How does a binder grip a helical surface where oily side chains lie among acidic and polar ones? Covering the former sheds water favorably, but burying the latter is costly unless they find partners. Our target is a phage tail protein from Aeromonas caviae, and our binder is a nanobody. All structures and binding outcomes here are computed, not measured.

Target sequence: MNTLALYFSATTGGFYDHRIHQTIPDDAKLLSDDEYHKKLSELSIGSMNNAYTGEIEYLLINAIAEADHQIFIIKPAVDGGYAKPDHIKMLADWQRYRYELVLMQESPGWPESPQWPQQPEAII

Starting nanobody: QVQLQESGGGLVQAGGSLRLSCAASGSISSRSVMGWYRQAPGKQREFVAISGTAPTYYAGSVKGRFTISRDNAKNTVYLQMNSLEPEDTAVYYCNVRQGYTQYWGQGTQVTVSA

The two are predicted to dock like this:
Amino acid sequence: MNTLALYFSATTGGFYDHRIHQTIPDDAKLLSDDEYHKKLSELSIGSMNNAYTGEIEYLLINAIAEADHQIFIIKPAVDGGYAKPDHIKMLADWQRYRYELVLMQESPGWPESPQWPQQPEAII
Amino acid sequence: QVQLQESGGGLVQAGGSLRLSCAASGSISSRSVMGWYRQAPGKQREFVAISGTAPTYYAGSVKGRFTISRDNAKNTVYLQMNSLEPEDTAVYYCNVRQGYTQYWGQGTQVTVSA
């Protein structure tokens, strides 16, 4: 089956997949697998470690780290063409969840009244 | 439902050490966020330490002296408190976050004498 092709939009900060997302921002650029992993590592626990300024920011960074962990587990199987059909949707759900988390810091309710997105089902 | 039970509090002289434990009952995810908070007499509850998938974060007043750890097999989180000061005197509370639900323990008293 087709290799997973991910687009990244700098405007939205999100990853997109044509097989799942109905619309993709006009500025979104197709990422190679190397570029995708590099982009994820820039937002990994290690690169965000020194950005902690409070408990609520920890919770957000922690949620993003969990999403990165799930994506890290699922994406290779999807890219390799041997993932179960449910896992293609699961990957997309985690990528969208991560995107929604990134947007939380720009919301009017942040940080006093955060509106957390619903966490997807974890593969493990 | 998750229920939390703290233990290990007590009286200790300044410079001493204590190890707090918080055992969780019920099913908790290994990805849950576990933490410690404290409340001194007449003060608001304050953050001490928090641990999850992201690297552990400590309040500035305890960094370098306190270490949080967890044993997922035992559903238990620990707080190792070294170089204790009288200002560390408080009731210490365990907190578990699972999704958007928070669970709190009843607290354990830590008293540090001069």

Numbering is sequential along each chain, not by antibody convention. Every replacement is made in the binder, and each candidate is compared with its parent, the best design so far.

Do p.Val33Leu, p.Gly52Trp and p.Pro55Met help or hurt binding? Val33, in the binding loop CDR1, rests on target Leu59. In CDR2, the Gly52 backbone hydrogen-bonds to target Tyr58, and Pro55 grazes target Ile45 and Tyr58.

They hurt, in the prediction, and the parent stays. No reliable binding arrangement emerges; perhaps tryptophan cannot fit where glycine approaches the helix.

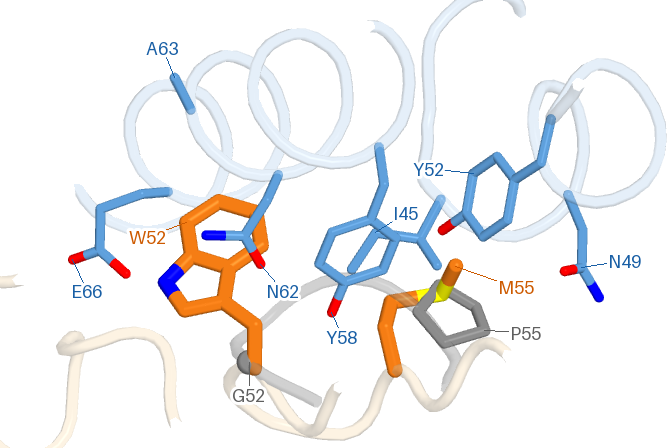
Replacements p.Pro55Met and p.Gly52Trp are overlaid on the parent's pose near target Tyr58 and Asn62, with old side chains gray, new ones orange and target residues blue. Each close-up shows one of several predicted models, with close polar atoms joined by dashes; some don't hold up in repeat predictions, and the text doesn't count them.

Up, down or flat: binding after p.Thr53Ile, p.Ala54Val and p.Tyr100Thr? In CDR2, Thr53 hydrogen-bonds to target Asn62 and Glu66, while Ala54 lies against target Tyr58, Ile61 and Asn62. Tyr100, in CDR3, contacts target Trp116 and Pro117.

Up, by a large predicted margin, so all three carry forward. Ile53 gives up the Glu66 hydrogen bond but reaches target His37, Val54 adds target Tyr52, and both keep their backbone bonds. Thr100 has no lasting contact. Fuller nonpolar packing probably helps, though no single replacement can be credited.

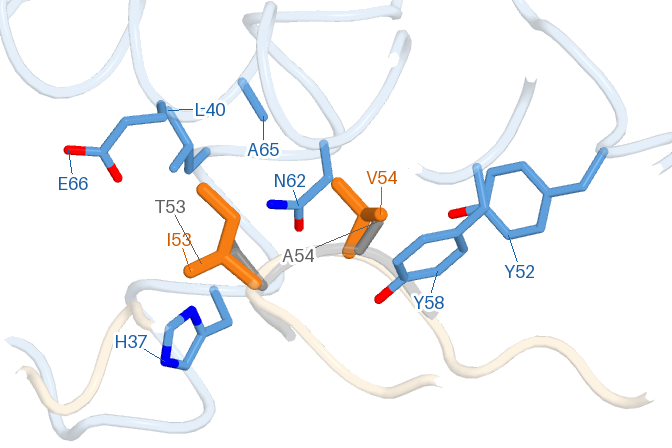
Replacements p.Ala54Val and p.Thr53Ile appear beside target His37, Tyr52 and Asn62.

Should a candidate with p.Pro55Met, p.Tyr57Val and p.Gly99Val bind worse than this parent? Pro55 has a backbone hydrogen bond to target Tyr52, CDR2's Tyr57 covers target Tyr52, Gly54, Glu55 and Tyr58, and CDR3's Gly99 brushes target Gln119.

Yes, it is predicted to be far worse, and cannot be placed with confidence. Valine may be too small to replace the ring's broad contact.

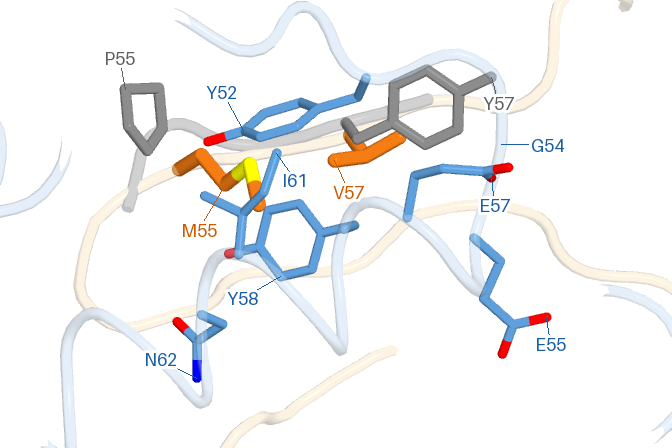
Replacements p.Tyr57Val and p.Pro55Met are overlaid near target Tyr52, Gly54 and Tyr58.

How would you rate p.Arg31Gln, p.Ser51Thr and p.Tyr57Phe? Arg31, in CDR1, forms a salt bridge with target Glu66 and hydrogen-bonds to target His69 and Ile124. Ser51 skims target Tyr58, and Tyr57 hydrogen-bonds to the target's Gly54 backbone.

Very harmful to predicted binding. The nanobody sits differently, with Gln31 on target Gln115 and Trp116, Phe57 on target Asn62, and Thr51 without a steady partner. Losing both a charge and a hydroxyl may release the original anchors.

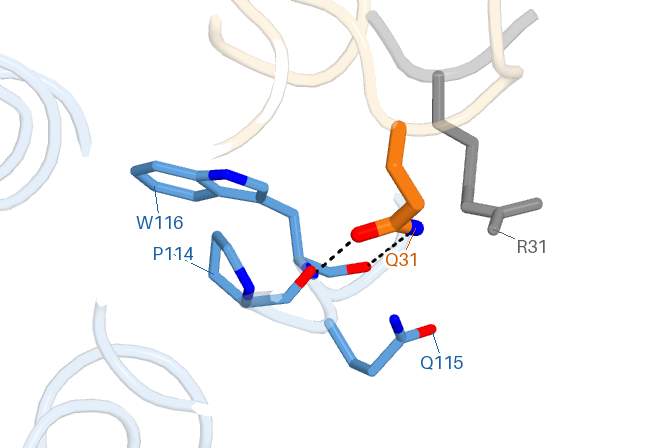
Replacement p.Arg31Gln appears with target Pro114, Gln115 and Trp116.

Consider p.Gly52Asp, p.Thr56Val and p.Tyr57Trp, at three CDR2 positions that meet target Tyr58, Thr56 only faintly. Do they raise, lower or preserve binding?

They sharply lower predicted binding, leaving no convincing complex. Aspartate may bury an unpaired charge, and tryptophan may overfill the tyrosine's space.

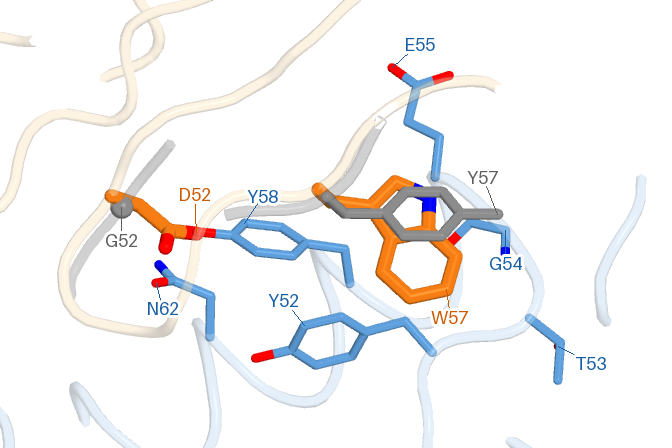
Replacements p.Tyr57Trp and p.Gly52Asp are overlaid near target Gly54, Tyr58 and Asn62.

Which way does binding move with p.Arg31Leu, p.Ile53Asn and p.Arg97Phe? Arg31 pairs with target Glu66, CDR3's Arg97 pairs with target Glu55, and Ile53 presses against target His37, Ala65 and Glu66.

Steeply downward in the model, with no dependable placement. Neither leucine nor phenylalanine can form a salt bridge, and asparagine makes a nonpolar contact polar; any of these could contribute.

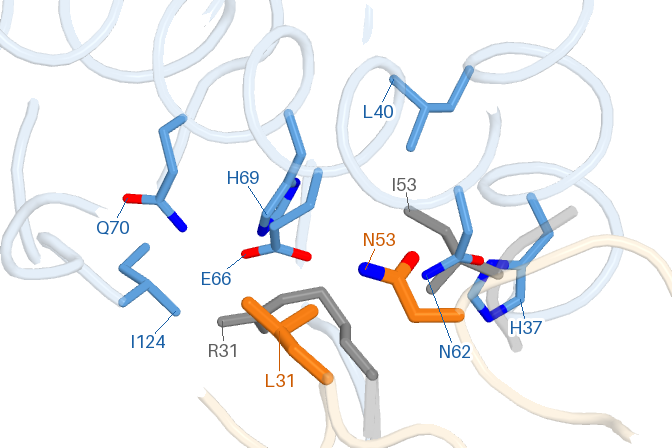
Replacements p.Ile53Asn and p.Arg31Leu are overlaid near target His37, Glu66 and His69.

Do p.Ile53Thr, p.Val54Ala and p.Pro55Gln hurt or help? Ile53 and Val54 flank target Asn62, while Val54 and Pro55 touch target Tyr52.

They are predicted to hurt greatly, and the binding geometry is uncertain. Undoing the earlier packing gains is a plausible cause, although glutamine may share the blame.

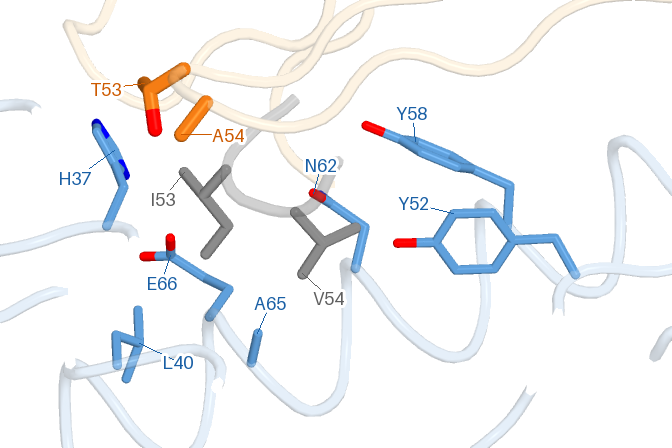
Replacements p.Ile53Thr and p.Val54Ala are overlaid near target His37, Tyr52 and Asn62.

Is binding up, down or flat after p.Ile28Gly, p.Val33Ala and p.Ser51Ala? Their contacts are light: CDR1's Ile28 with target Asn2, Val33 with target Tyr58, Leu59 and Asn62, and Ser51 with target Tyr58.

Far down, as computed, with no trustworthy complex. Such faint contacts do not explain the loss; these side chains may instead support the loops' shapes.

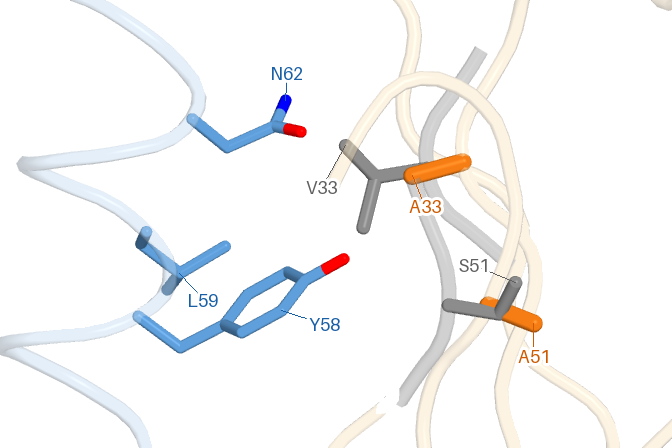
Replacements p.Val33Ala and p.Ser51Ala are overlaid near target Tyr58, Leu59 and Asn62.

Would you expect p.Ile28Pro, p.Ile50Val and p.Ile53Val to leave binding worse than the parent's? Ile28 grazes target Asn2, CDR2's Ile50 rests on target Tyr58 and Leu59, and Ile53 on target His37, Ala65 and Glu66.

Yes, much worse by prediction, and no clear docking results. Each valine removes one carbon, possibly loosening the fit, while proline may distort CDR1.

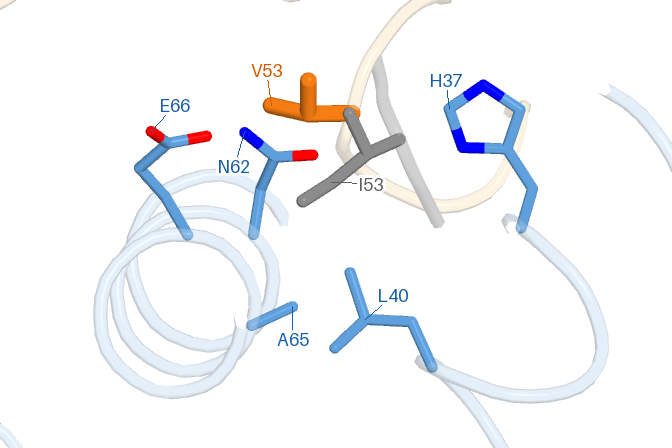
Replacement p.Ile53Val is overlaid near target His37, Ala65 and Glu66.

How do you judge p.Ile53Gly, p.Pro55Arg and p.Thr101Val? Ile53 spans target His37 and Ala65, Pro55 meets target Tyr52, and CDR3's Thr101 has no consistent partner.

Strongly harmful, the model suggests, and it finds no secure placement. Glycine removes the side chain and frees the backbone, which could unsettle CDR2, but the three effects cannot be separated.

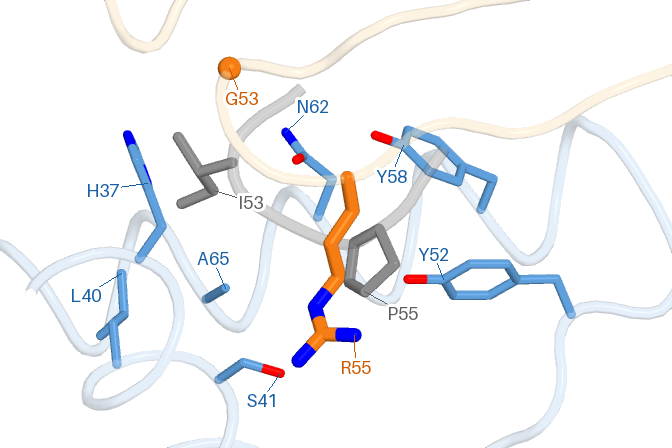
Replacements p.Ile53Gly and p.Pro55Arg are overlaid near target His37, Tyr52 and Ala65.

Take p.Ile50Thr, p.Val54Pro and p.Pro55Ile. Ile50 lies on target Tyr58 and Leu59, the Val54 backbone bonds to target Tyr58 and Asn62, and Pro55 contacts target Tyr52. Is binding raised, lowered or preserved?

Predicted binding is greatly lowered, without a credible complex. Proline lacks a backbone amide hydrogen and may disrupt those bonds, while threonine probably suits the oily patch poorly.

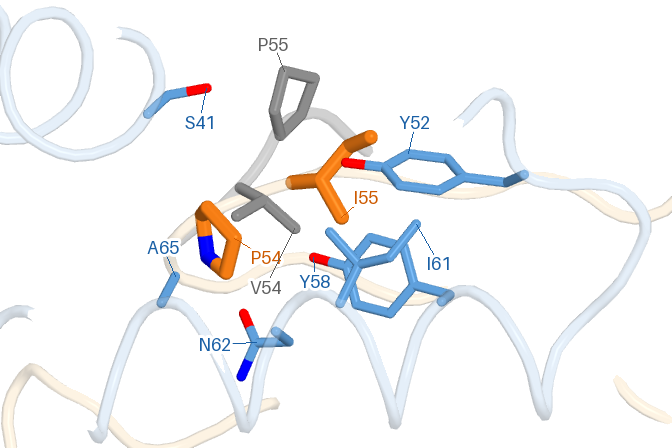
Replacements p.Val54Pro and p.Pro55Ile are overlaid near target Tyr52, Tyr58 and Asn62.

In which direction do p.Val33Ile, p.Pro55Arg and p.Thr56Pro move binding? Val33 only brushes target Tyr58, Leu59 and Asn62, Pro55 bonds to target Tyr52, and Thr56 skims target Tyr52 and Tyr58.

Strongly upward in the prediction, and this candidate becomes the parent. The binder shifts, and Ile33 settles against target Leu59 and Asn62. Arg55 forms a salt bridge with target Asp33, lies on target Ala5 and Tyr36, and hydrogen-bonds to the target backbone at Leu4, Ala5, Leu31 and Ser32. Ile53 and Val54 trade target His37 and Tyr52 for target Leu4.

Pro56 makes little contact but may stiffen the loop. Arginine's long reach and many hydrogen-bond donors seem well suited here, yet it also appeared in a losing candidate alongside Gly53, so any benefit probably depends on its neighbors.

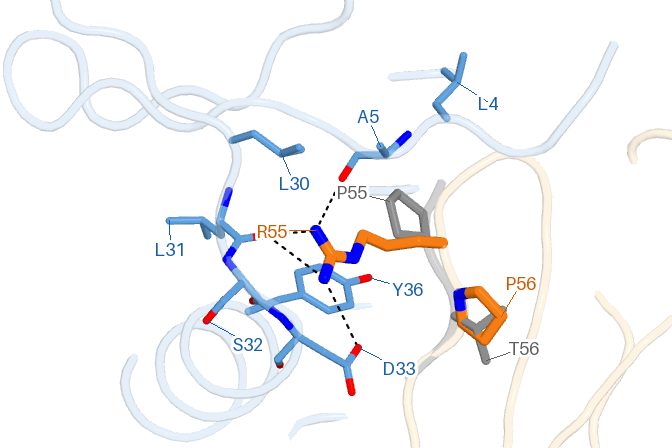
Replacements p.Pro55Arg and p.Thr56Pro appear with target Leu4, Asp33 and Tyr36.

Will p.Ile33Asn, p.Tyr58His and p.Gly99Gln help or hurt? Ile33 touches target Leu59 and Asn62, the binder's own Tyr58 holds target His37, and Gly99 grazes target Gln119.

They are expected to hurt badly. Asn33 and Gln99 keep the same neighbors, but His58 has no steady contact, and the binder shifts, parting Ile53 and Val54 from target Leu4. Losing the His37 contact and placing an amide against leucine may both matter.

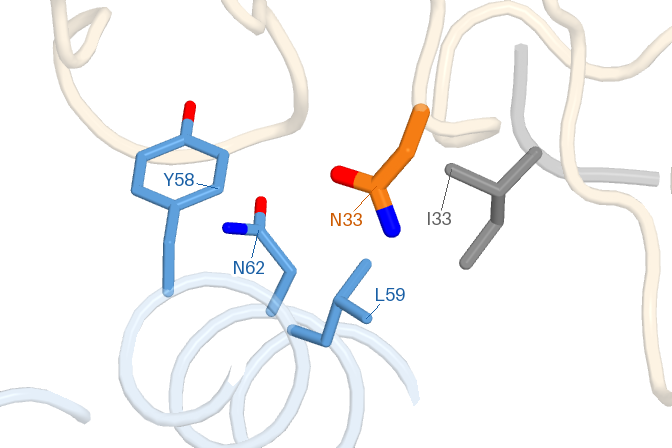
Replacement p.Ile33Asn appears beside target Tyr58, Leu59 and Asn62.

Up, down or flat with p.Val54Tyr, p.Tyr58Thr and p.Arg97Trp? Val54 nestles among target Leu4, Leu6, Tyr58 and Asn62, binder Tyr58 meets target His37, and Arg97 pairs with target Glu55.

Far down, by prediction. Tyr54 reaches target Asp17 and Ala65 but loses its backbone bond to target Asn62. Thr58 keeps only the backbone bond to His37, and Trp97 touches target Leu59 and Trp116 without a salt bridge. The new packing apparently cannot repay these losses.

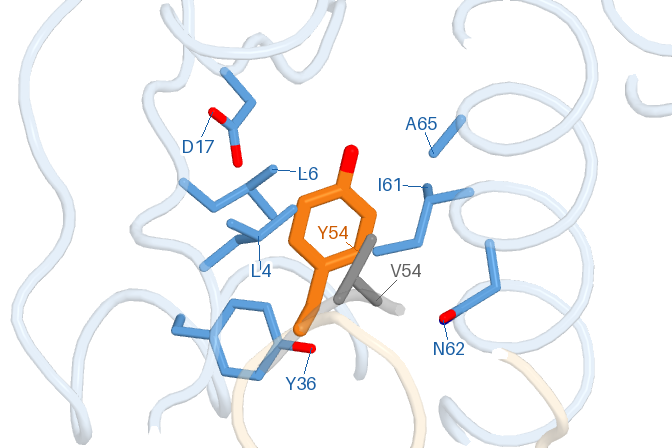
Replacement p.Val54Tyr appears among target Leu6, Asp17, Ile61 and Asn62.

Should p.Gly52Pro, p.Ile53Thr and p.Tyr57Phe give weaker binding than the parent has? Gly52 bonds to target Tyr58, Ile53 covers target Leu4, Ala65 and Glu66, and Tyr57 sits between the target's His37 and Tyr58 helices.

Yes, far weaker as modelled, with no reliable arrangement. Proline may bend CDR2 out of register, though the other replacements could also contribute.

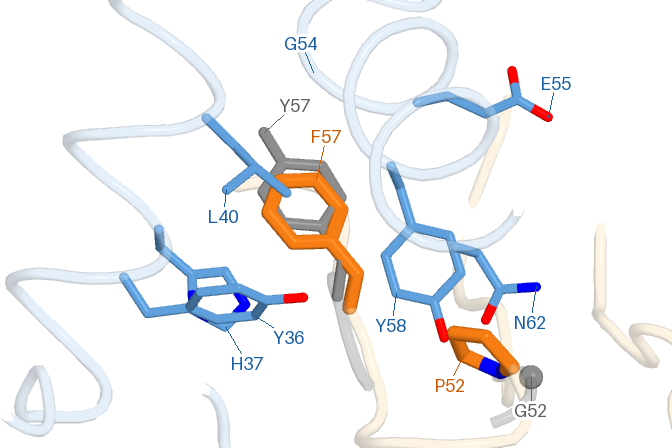
Replacements p.Tyr57Phe and p.Gly52Pro are overlaid near target His37, Tyr58 and Asn62.

What rating would you give p.Ile53Thr, p.Val54Ala and p.Arg55Pro? All three parent residues contact target Leu4, and Arg55 also pairs with target Asp33.

Severely harmful to computed binding, with the complex left uncertain. Restoring these starting residues presumably strips away both nonpolar packing and the arginine's polar network.

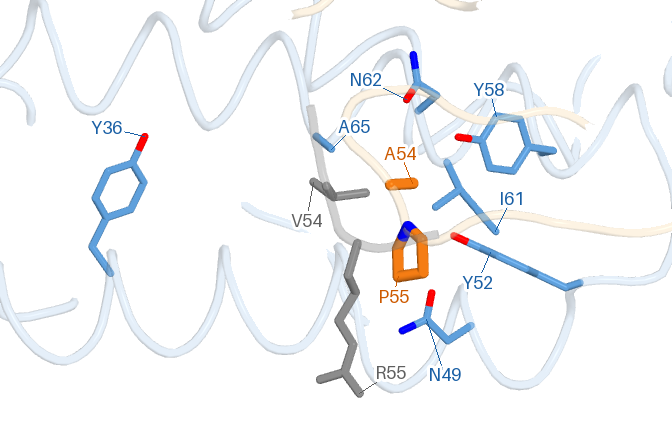
Replacements p.Val54Ala and p.Arg55Pro appear near target Tyr36, Tyr58 and Asn62.

The best design therefore carries p.Val33Ile, p.Thr53Ile, p.Ala54Val, p.Pro55Arg, p.Thr56Pro and p.Tyr100Thr. It is predicted to bind far better than the start, through a confidently modelled interface.

Final sequence: QVQLQESGGGLVQAGGSLRLSCAASGSISSRSIMGWYRQAPGKQREFVAISGIVRPYYAGSVKGRFTISRDNAKNTVYLQMNSLEPEDTAVYYCNVRQGTTQYWGQGTQVTVSA

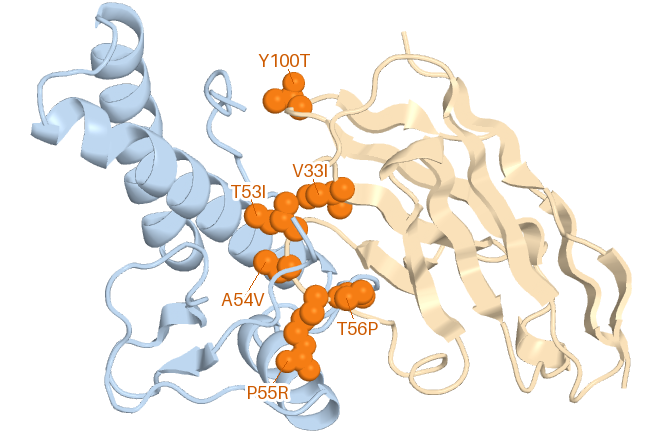
The final complex shows the target in pale blue and the binder in pale orange, with side chains that differ from the start as orange spheres.

What, then, does this target want? The predictions favor an interface centered on CDR2: glycine at binder position 52, branched nonpolar side chains at 53 and 54 against target Leu4 and the Asn62 helix, arginine at 55 (here followed by proline) toward target Asp33, and tyrosines at 57 and 58 near target His37. Around this core, binder Ile33 and Ile50 cover target Leu59, while binder Arg31 and Arg97 pair with target Glu66 and Glu55. The unchanged framework adds Tyr37 and Phe47 against target Glu55, and Lys63 against target Asp33 and Asp34.

The predictions disfavor replacing Gly52, shrinking the nonpolar core or making it polar, putting proline or a large ring at 54, and removing the paired arginines. Because the replacements came in groups, each preference remains an inference.